The target is a putative pterin-4-alpha-carbinolamine dehydratase from the Parcubacteria group, or possibly one domain of it: MRKAEIVYTVAMAKHCIPCEISAASMLAKEISFRLPALPGWRAENNHHLIKDFKFSDFKSALEFVNKVGSLAEEEGHHPDIELAWGKVTIKLFTHSISGLSENDFLMAEFIEALANKN

The starting design was a 63-residue minibinder: SLAKNKRSPESLRFRLRTLERVIAELERGEIPGLTPRERRERRAHFEAAYAYARAILEAKENQ

Co-folded model of the target and the binder:
């Protein structure tokens, strides 16, 4: 058994399940460091990540929304999604901490991978 | 049971690669202004997340 697995097993036994599943609130310096790797994303008041995705028509935007929705169900982390003609706005934050966790950045990376899958 | 986690093996592998990168960034001191305590605590958090995701992937692959 790997050293990291042993440490995790002990930590699970000593923490409530939401605490060990939820990422800790990100430090402002962590947000500033990681944000440049996500072109077009903004961190509003260090509370949520937001990006507008543009499409040629409503159908293309809706297809993207459905792909993001399937990803959110698989990952168990759900963004706020606004769909408009030719535009999708994605907002990510962690409700339990009322702010940003590493899971929000991971989801943004996953969503970028979906957008670039052509 | 870990094998019943709903994440796909592909999603878990992507998550593992991302966590490896984040841990490496912390190890190299690449995030400016973190104290040694902050760096240590954040690294421990991501190592635990890595171990958990790895355990799920292994359980699924042993099905």
């Amino acid at each position: 058994m790997r050293k990291a697995e042993i440490v995790y097993t002990v930590a699970m036994a000593k923490h409530c399940i939401p605490c060990e599943i939820s990422a800790a609130s990100m430090l402002a310096k962590e947000i500033s460091f990681r944000l440049p790797a996500l072109p077009g994303w903004r961190a509003e008041n260090n509370h949520h990540l937001i990006k507008d995705f543009k499409f040629s028509d409503f159908k293309s935007a809706l297809e993207f929304v459905n792909k993001v929705g399937s990803l959110a169900e698989e990952e168990g982390h759900h963004p706020d999604i606004e769909l408009a003609w030719g535009k999708v706005t994605i907002k990510l934050f962690t409700h339990s901490i009322s702010g940003l966790s590493e899971n929000d950045f991971l989801m943004a990376e996953f969503i970028e991978a979906l957008a670039n899958k052509n | 049971s870990l094998a019943k986690n709903k994440r796909s093996p592909e999603s878990l592998r992507f998550r593992l690669r991302t966590l490896e990168r984040v841990i490496a960034e912390l190890e190299r001191g690449e995030i400016p202004g973190l104290t040694p305590r902050e760096r240590r605590e954040r690294r421990a958090h991501f190592e635990a997340a890595y171990a958990y995701a790895r355990a799920i992937l292994e359980a699924k692959e042993n099905q």

The site comprised a target loop from Ile17 to Leu27, a helical stretch from Lys29 to Arg34, the segment from Glu73 to Gly76, and helical residues between Glu102 and Phe110. It mixed many acidic side chains with hydrophobic ones.

All structures and outcomes here come from computed predictions of the interface, and no affinity was measured. The starting design could not be placed reliably on the target. Each new design was made from the best design so far and compared with it, and all mutations are in the binder.

## Design 1: R7W and R42K

The pair R7W and R42K was predicted to improve binding. The binder now had a defined position, with Trp7, in a loop, against target Glu20 and Ile21, and Lys42, in helix 2, forming a salt bridge with target Glu30. Either mutation could have been responsible, and both were carried forward.

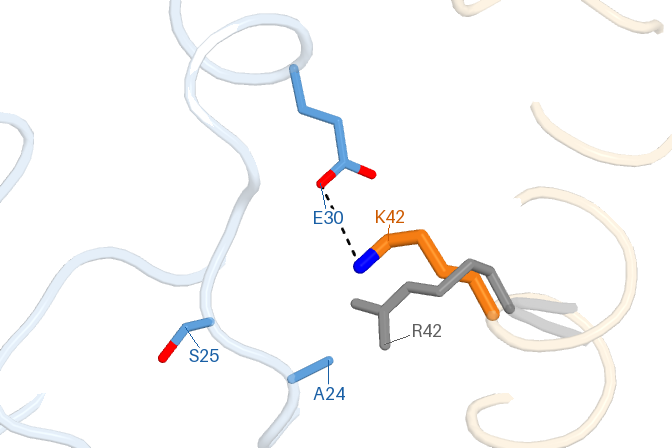
R42K near target Ala24, Ser25 and Glu30, with the old side chain in gray, the new one in orange and target residues in blue. Each close-up shows one of several predicted models, with close polar atoms joined by dashes; the text follows the consensus of the predictions, so the two can differ.

## Design 2: T18F

With T18F, in helix 1, the design ranked far higher. Thr18 had touched target Glu102 and hydrogen-bonded to Asn103, whereas Phe18 lay against Glu102, Phe105, Leu106 and Glu109. Covering this partly hydrophobic patch with a ring probably outweighed the lost hydrogen bond. The binder also shifted, and Trp7 left target Ile21 for the backbone of Glu74. This became the best design so far.

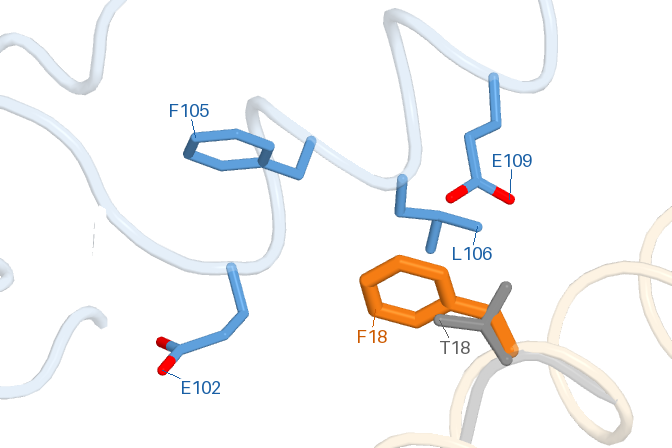
T18F among target Glu102, Phe105, Leu106 and Glu109.

## Design 3: K42R, H45Y and A49R

Three helix 2 mutations, K42R, H45Y and A49R, together outperformed Design 2 in silico. Back to arginine, residue 42 kept the salt bridge to target Glu30, gave up one to Glu102 and reached Leu27. His45 had only grazed target Ile21, but Tyr45 covered Ile21, Ala23 and Ala24 and hydrogen-bonded to Glu102 and the Ala24 backbone.

Unlike Ala49, Arg49 reached the target, pairing with Glu102 and hydrogen-bonding to the Ile21 backbone. The longer side chains appeared to tie the target's loop and helix to the binder, whose position shifted again. All three were kept, making this the best design so far.

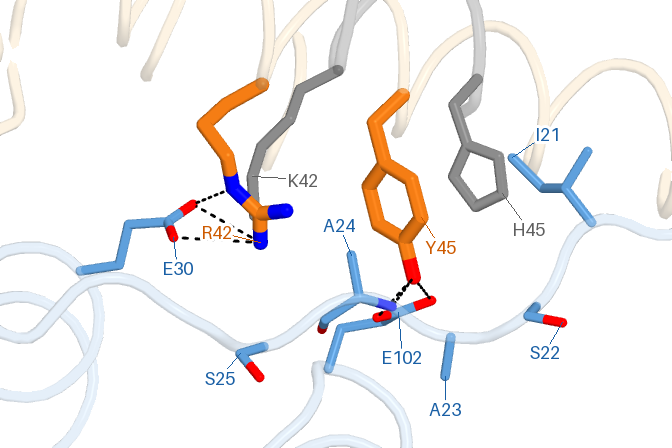
H45Y and K42R beside target Ile21 to Ser25, Glu30 and Glu102.

## Design 4: R21E, I31P and R42E

Combining R21E, I31P and R42E had a strongly negative predicted effect. No reliable complex emerged. Binder Arg21 and Arg42 had paired with target Glu109 and Glu30, so both charge reversals probably replaced attraction with repulsion. Proline may also have disturbed the loop where Ile31 met target Phe33.

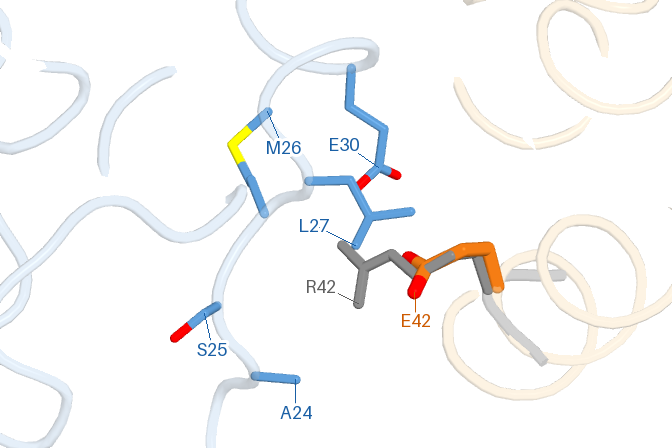
R42E laid onto the earlier complex, near target Ala24 to Leu27 and Glu30.

## Design 5: Y45K and F46Y

The design carrying Y45K and F46Y was predicted to bind much worse. Lys45 held none of the tyrosine's contacts with the target loop or Glu102. Tyr46 stayed against target Glu102, as Phe46 had, and added a hydrogen bond to Glu30. That gain apparently could not offset the loss of a broad ring at position 45.

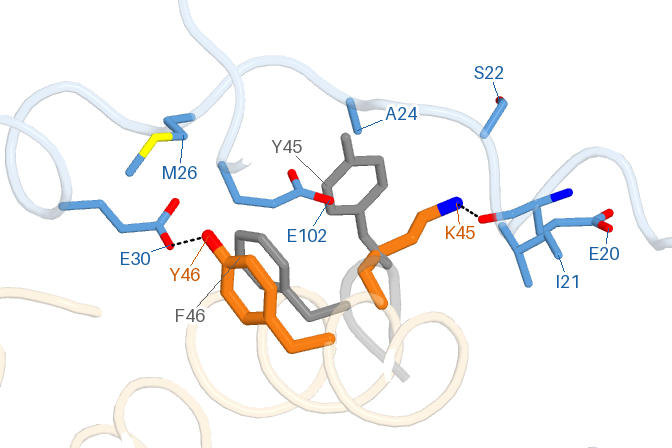
Y45K and F46Y near target Ile21, Ala24, Glu30 and Glu102.

## Design 6: S11H, R15T and R21N

Mutating helix 1 with S11H, R15T and R21N gave a far lower rank. Ser11 had hydrogen-bonded to target Glu75, which His11 scarcely reached. The shorter, neutral Thr15 and Asn21 lost the arginines' salt bridges to target Glu75 and Glu109. The binder shifted, and Phe18 slipped off target Phe105 and Glu109, suggesting that these polar contacts had helped to seat the helix.

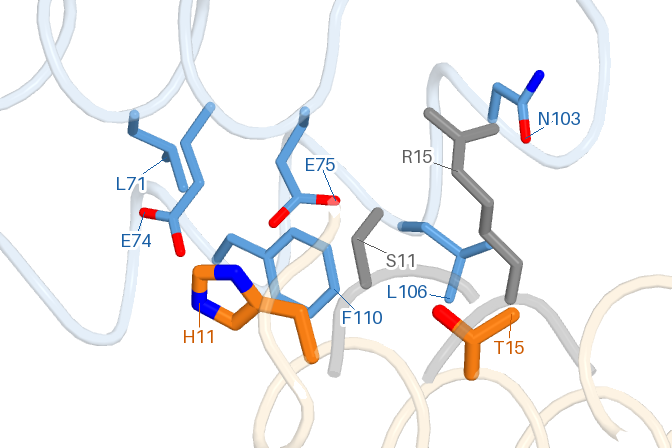
R15T and S11H near target Glu74, Glu75, Leu106 and Phe110.

## Design 7: R42I and R49F

R42I with R49F underperformed badly in silico. The binder could no longer be placed with confidence. Neither hydrophobic side chain could replace the arginines' salt bridges to target Glu30 and Glu102, a likely reason for the decline.

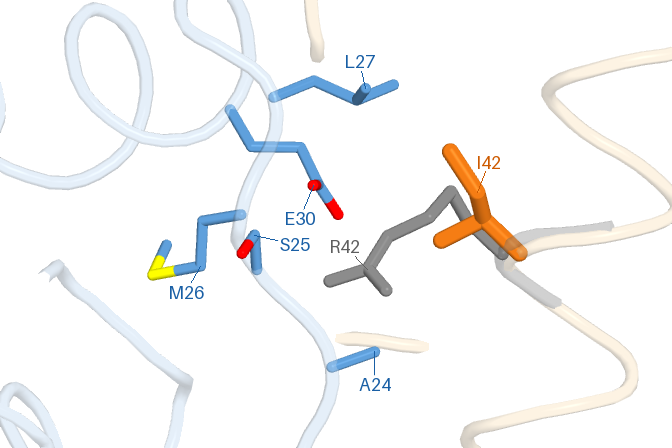
R42I laid onto the earlier complex, near target Leu27 and Glu30.

## Design 8: I31E and R49K

The mutations I31E and R49K were predicted to impair binding severely. Ile31 had rested against target Lys29, Glu30 and Phe33. Glu31 kept the Phe33 contact and paired with target Arg34, but it also brought a negative charge close to target Glu30. In the shifted complex, Lys49 lost the arginine's links to target Ile21 and Glu102 despite having the same charge. Either change may have been costly.

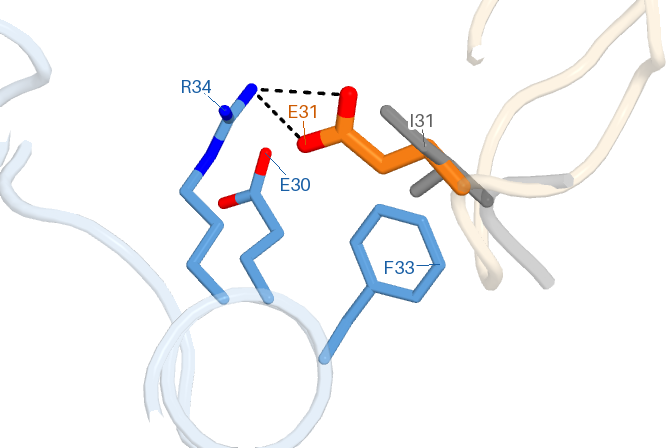
I31E beside target Glu30, Phe33 and Arg34.

## Design 9: E25K and A48G

For E25K and A48G, the predicted effect was strongly negative. The complex lost any well-defined arrangement. Glu25, in helix 1, had touched target Phe33 and paired with Arg34, which a lysine would be expected to repel. Ala48 had hardly met the target, but glycine there could have destabilized helix 2.

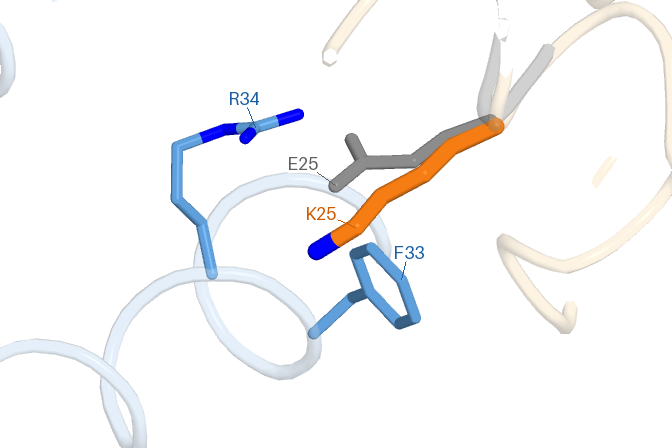
E25K laid onto the earlier complex, facing target Phe33 and Arg34.

## Design 10: I31G

On its own, I31G ranked far lower than Design 3. Gly31 kept only a faint contact with target Phe33. Binder Pro32 moved against target Lys29 and Glu30, while binder Glu38 and Arg42 lost touch with target Leu27. The isoleucine probably both covered the target helix and held its own loop in shape.

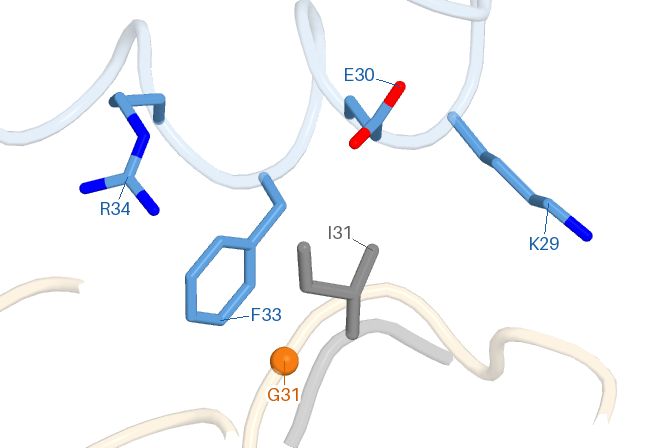
I31G beside target Lys29, Glu30, Phe33 and Arg34.

## Design 11: R15E and Y45R

A design with R15E and Y45R was predicted to bind far worse. It had no dependable placement on the target. Glu15 put a negative charge where Arg15 had paired with target Glu75, and Arg45 removed the ring that had covered the target loop. Both were plausible causes.

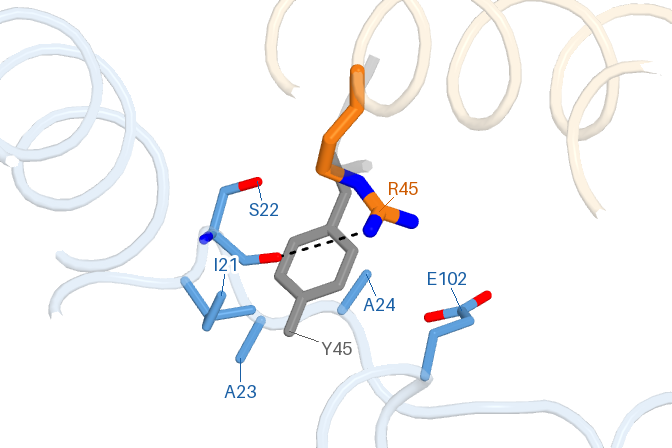
Y45R near target Ile21 to Ala24 and Glu102.

## Design 12: K6R and R49A

Together, K6R and R49A underperformed by a wide margin in silico. Lys6, in a loop, had only brushed the target, whereas Arg6 touched target Glu74 and hydrogen-bonded to the Glu73 backbone. Ala49, however, made no lasting contact, and as the binder shifted, Tyr45 lost its hydrogen bonds to target Ala24 and Glu102. Arg49 may therefore have supported its neighbor as well as making contacts of its own.

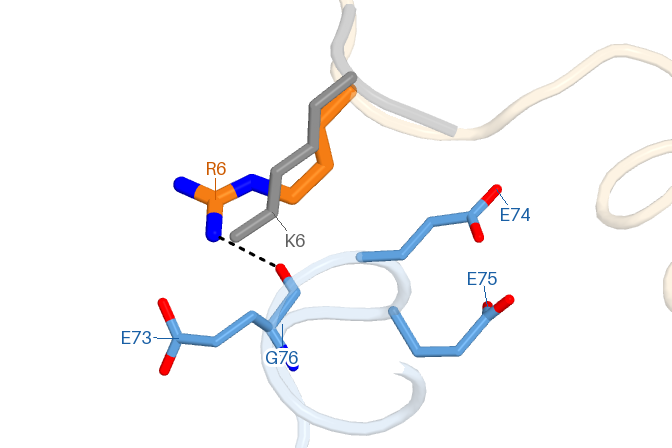
K6R near target Glu73 to Gly76.

## Design 13: F18H and E30Y

Introducing F18H and E30Y lowered the rank sharply. Phe18 had spanned target Arg34, Glu102, Phe105, Leu106 and Glu109, but His18 only touched Leu106 and hydrogen-bonded to Glu109. In the binder's loop, Tyr30 met target Phe33 just as the glutamate had. The contacts thus pointed to position 18, although the pair could not establish this.

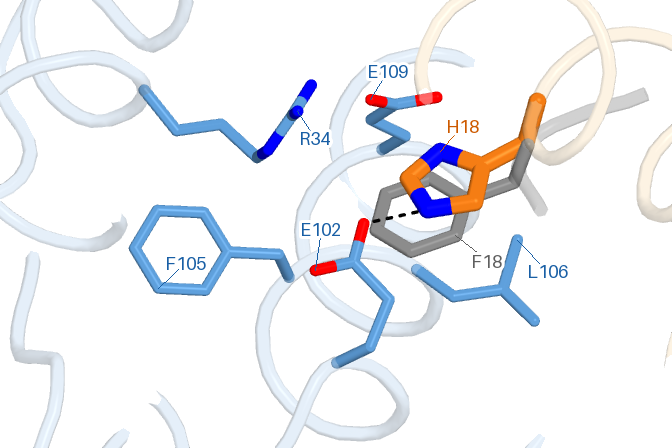
F18H among target Arg34, Glu102, Phe105, Leu106 and Glu109.

## Design 14: R42H and Y45A

R42H and Y45A were predicted to impair binding greatly. His42 still touched target Leu27 and Glu30, but a hydrogen bond replaced the salt bridge. Ala45 only skimmed target Ala24, and binder Arg49 lost its hold on target Ile21. The smaller side chains seemed to loosen helix 2 from the target loop.

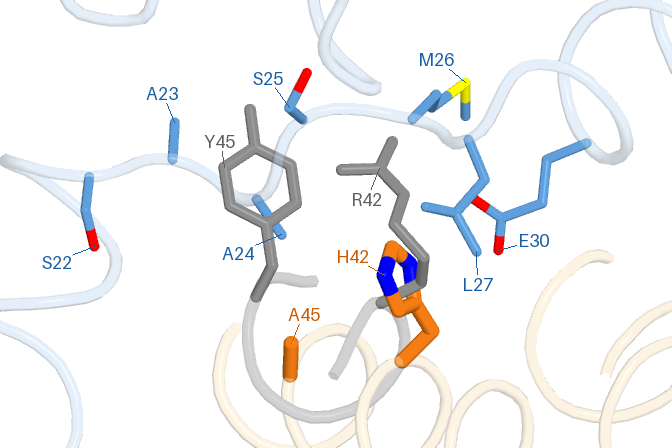
R42H and Y45A along target Ser22 to Leu27 and Glu30.

## Design 15: S11T, F46H and A51Y

The combination of S11T, F46H and A51Y ranked much lower. Ser11 had bonded to target Glu75, whereas Thr11 bonded to Glu74 and touched Phe110. Binder Trp7 likewise moved from Glu75 to Glu74 as the complex shifted. His46 kept the phenylalanine's contact with target Glu102, and position 51 stayed marginal. These contacts did not clearly explain so large a drop.

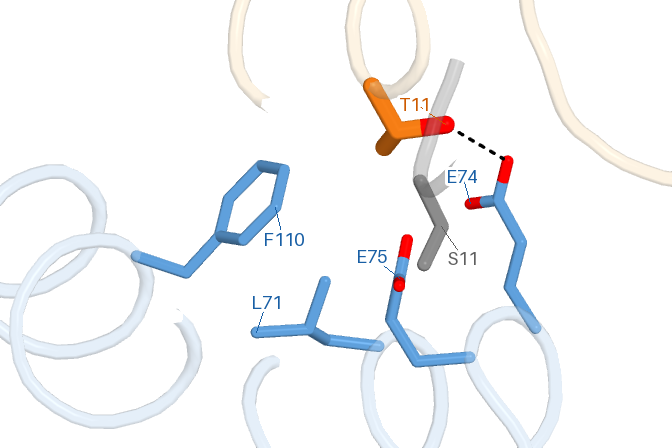
S11T near target Leu71, Glu74, Glu75 and Phe110.

## Design 16: E38D and R49K

The conservative mutations E38D and R49K had a large negative predicted effect. The shorter Asp38, in helix 2, no longer reached target Leu27, and Lys49 found no steady partner. The binder shifted, drawing Tyr45 away from target Ala24. As in Design 8, lysine did not reproduce the contacts of Arg49, perhaps because it lacks the reach and multiple hydrogen-bond donors of the guanidinium group.

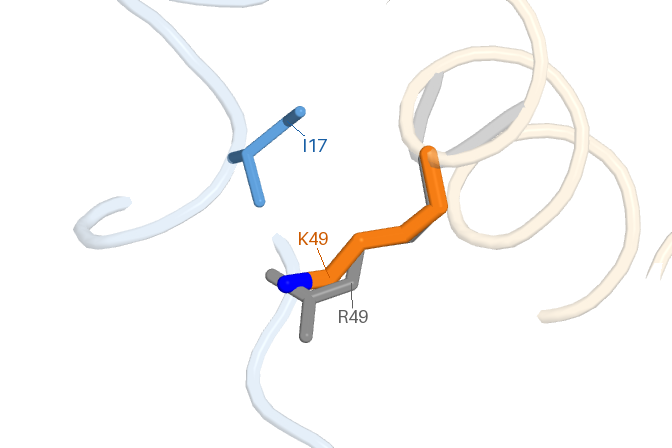
R49K with target Ile17.

## Design 17: R42Q

With R42Q alone, the design was predicted to bind much worse. Gln42 still touched target Leu27 and Glu30, but offered Glu30 a neutral hydrogen bond in place of a salt bridge. Farther along helix 2, Arg49 lost target Ile21 and Tyr52 lost target Glu20. This single mutation suggested that positive charge at position 42 helped to anchor the helix, consistent with the glutamate, isoleucine and histidine variants.

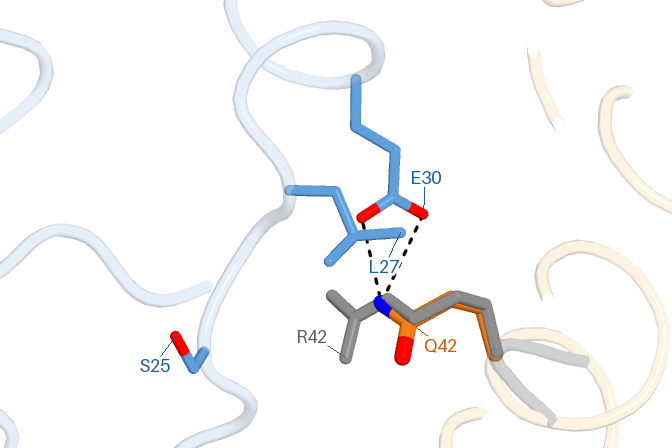
R42Q near target Ser25, Leu27 and Glu30.

## Design 18: F18H

The single mutation F18H substantially underperformed Design 3 in silico. Of the phenylalanine's partners, His18 retained only target Leu106. The mutation was therefore enough to cause a large drop without the E30Y of Design 13, probably because the smaller, polar ring covered the patch poorly.

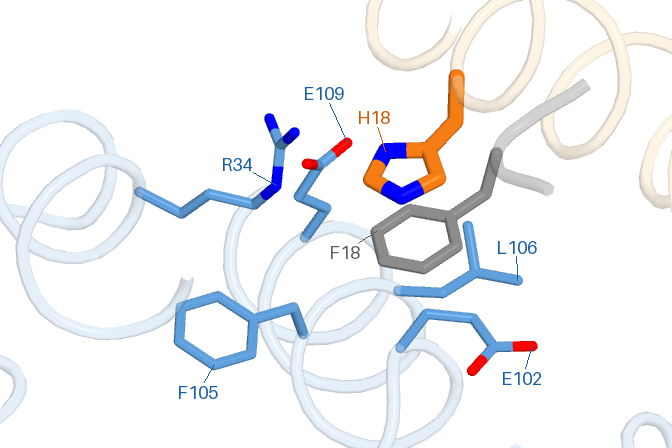
F18H, as a single mutation, among target Arg34, Glu102, Phe105, Leu106 and Glu109.

## The final design

Design 3 was the best overall: SLAKNKWSPESLRFRLRFLERVIAELERGEIPGLTPRERRERRAYFEARYAYARAILEAKENQ

It differed from the start by R7W, T18F, H45Y and A49R, position 42 having returned to arginine. It ranked far higher than the start and had a confidently predicted interface.

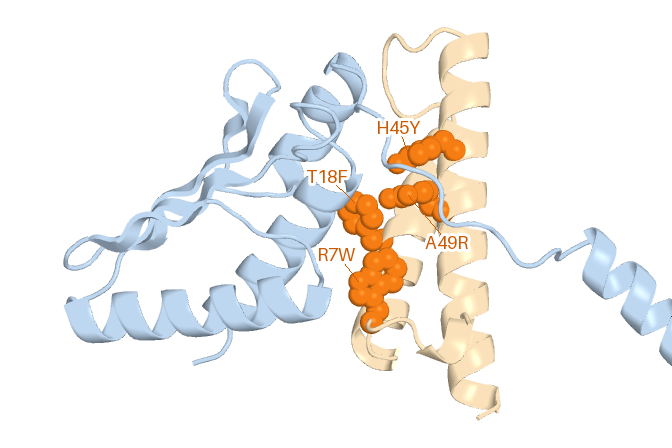
The whole final complex, with the target in pale blue, the binder in pale orange and side chains that differ from the start as orange spheres.

## What the target wants from a binder

The predictions favored a large hydrophobic ring at binder position 18, over target Phe105 and Leu106, a hydrophobic side chain such as isoleucine at 31, against target Phe33, and arginine at 42, opposite target Glu30. Single mutations supported each of these choices.

Evidence from combined mutations favored Tyr45 and Arg49, which both linked the target loop around Ile21 to Glu102. It also favored matched charges along helix 1, with Arg15 facing target Glu75, Arg21 facing Glu109 and Glu25 facing Arg34. Binder Trp7 and Ser11 added hydrogen bonds at target Glu75, and Phe14 lay on Leu106 and Phe110, though their individual contributions were not isolated.

The predictions argued against reversing or neutralizing the paired charges, trimming the side chains at 18, 31 or 45, and treating lysine as equivalent to arginine at 49. New hydrogen bonds did not make up for lost hydrophobic coverage or salt bridges in the lower-ranked designs.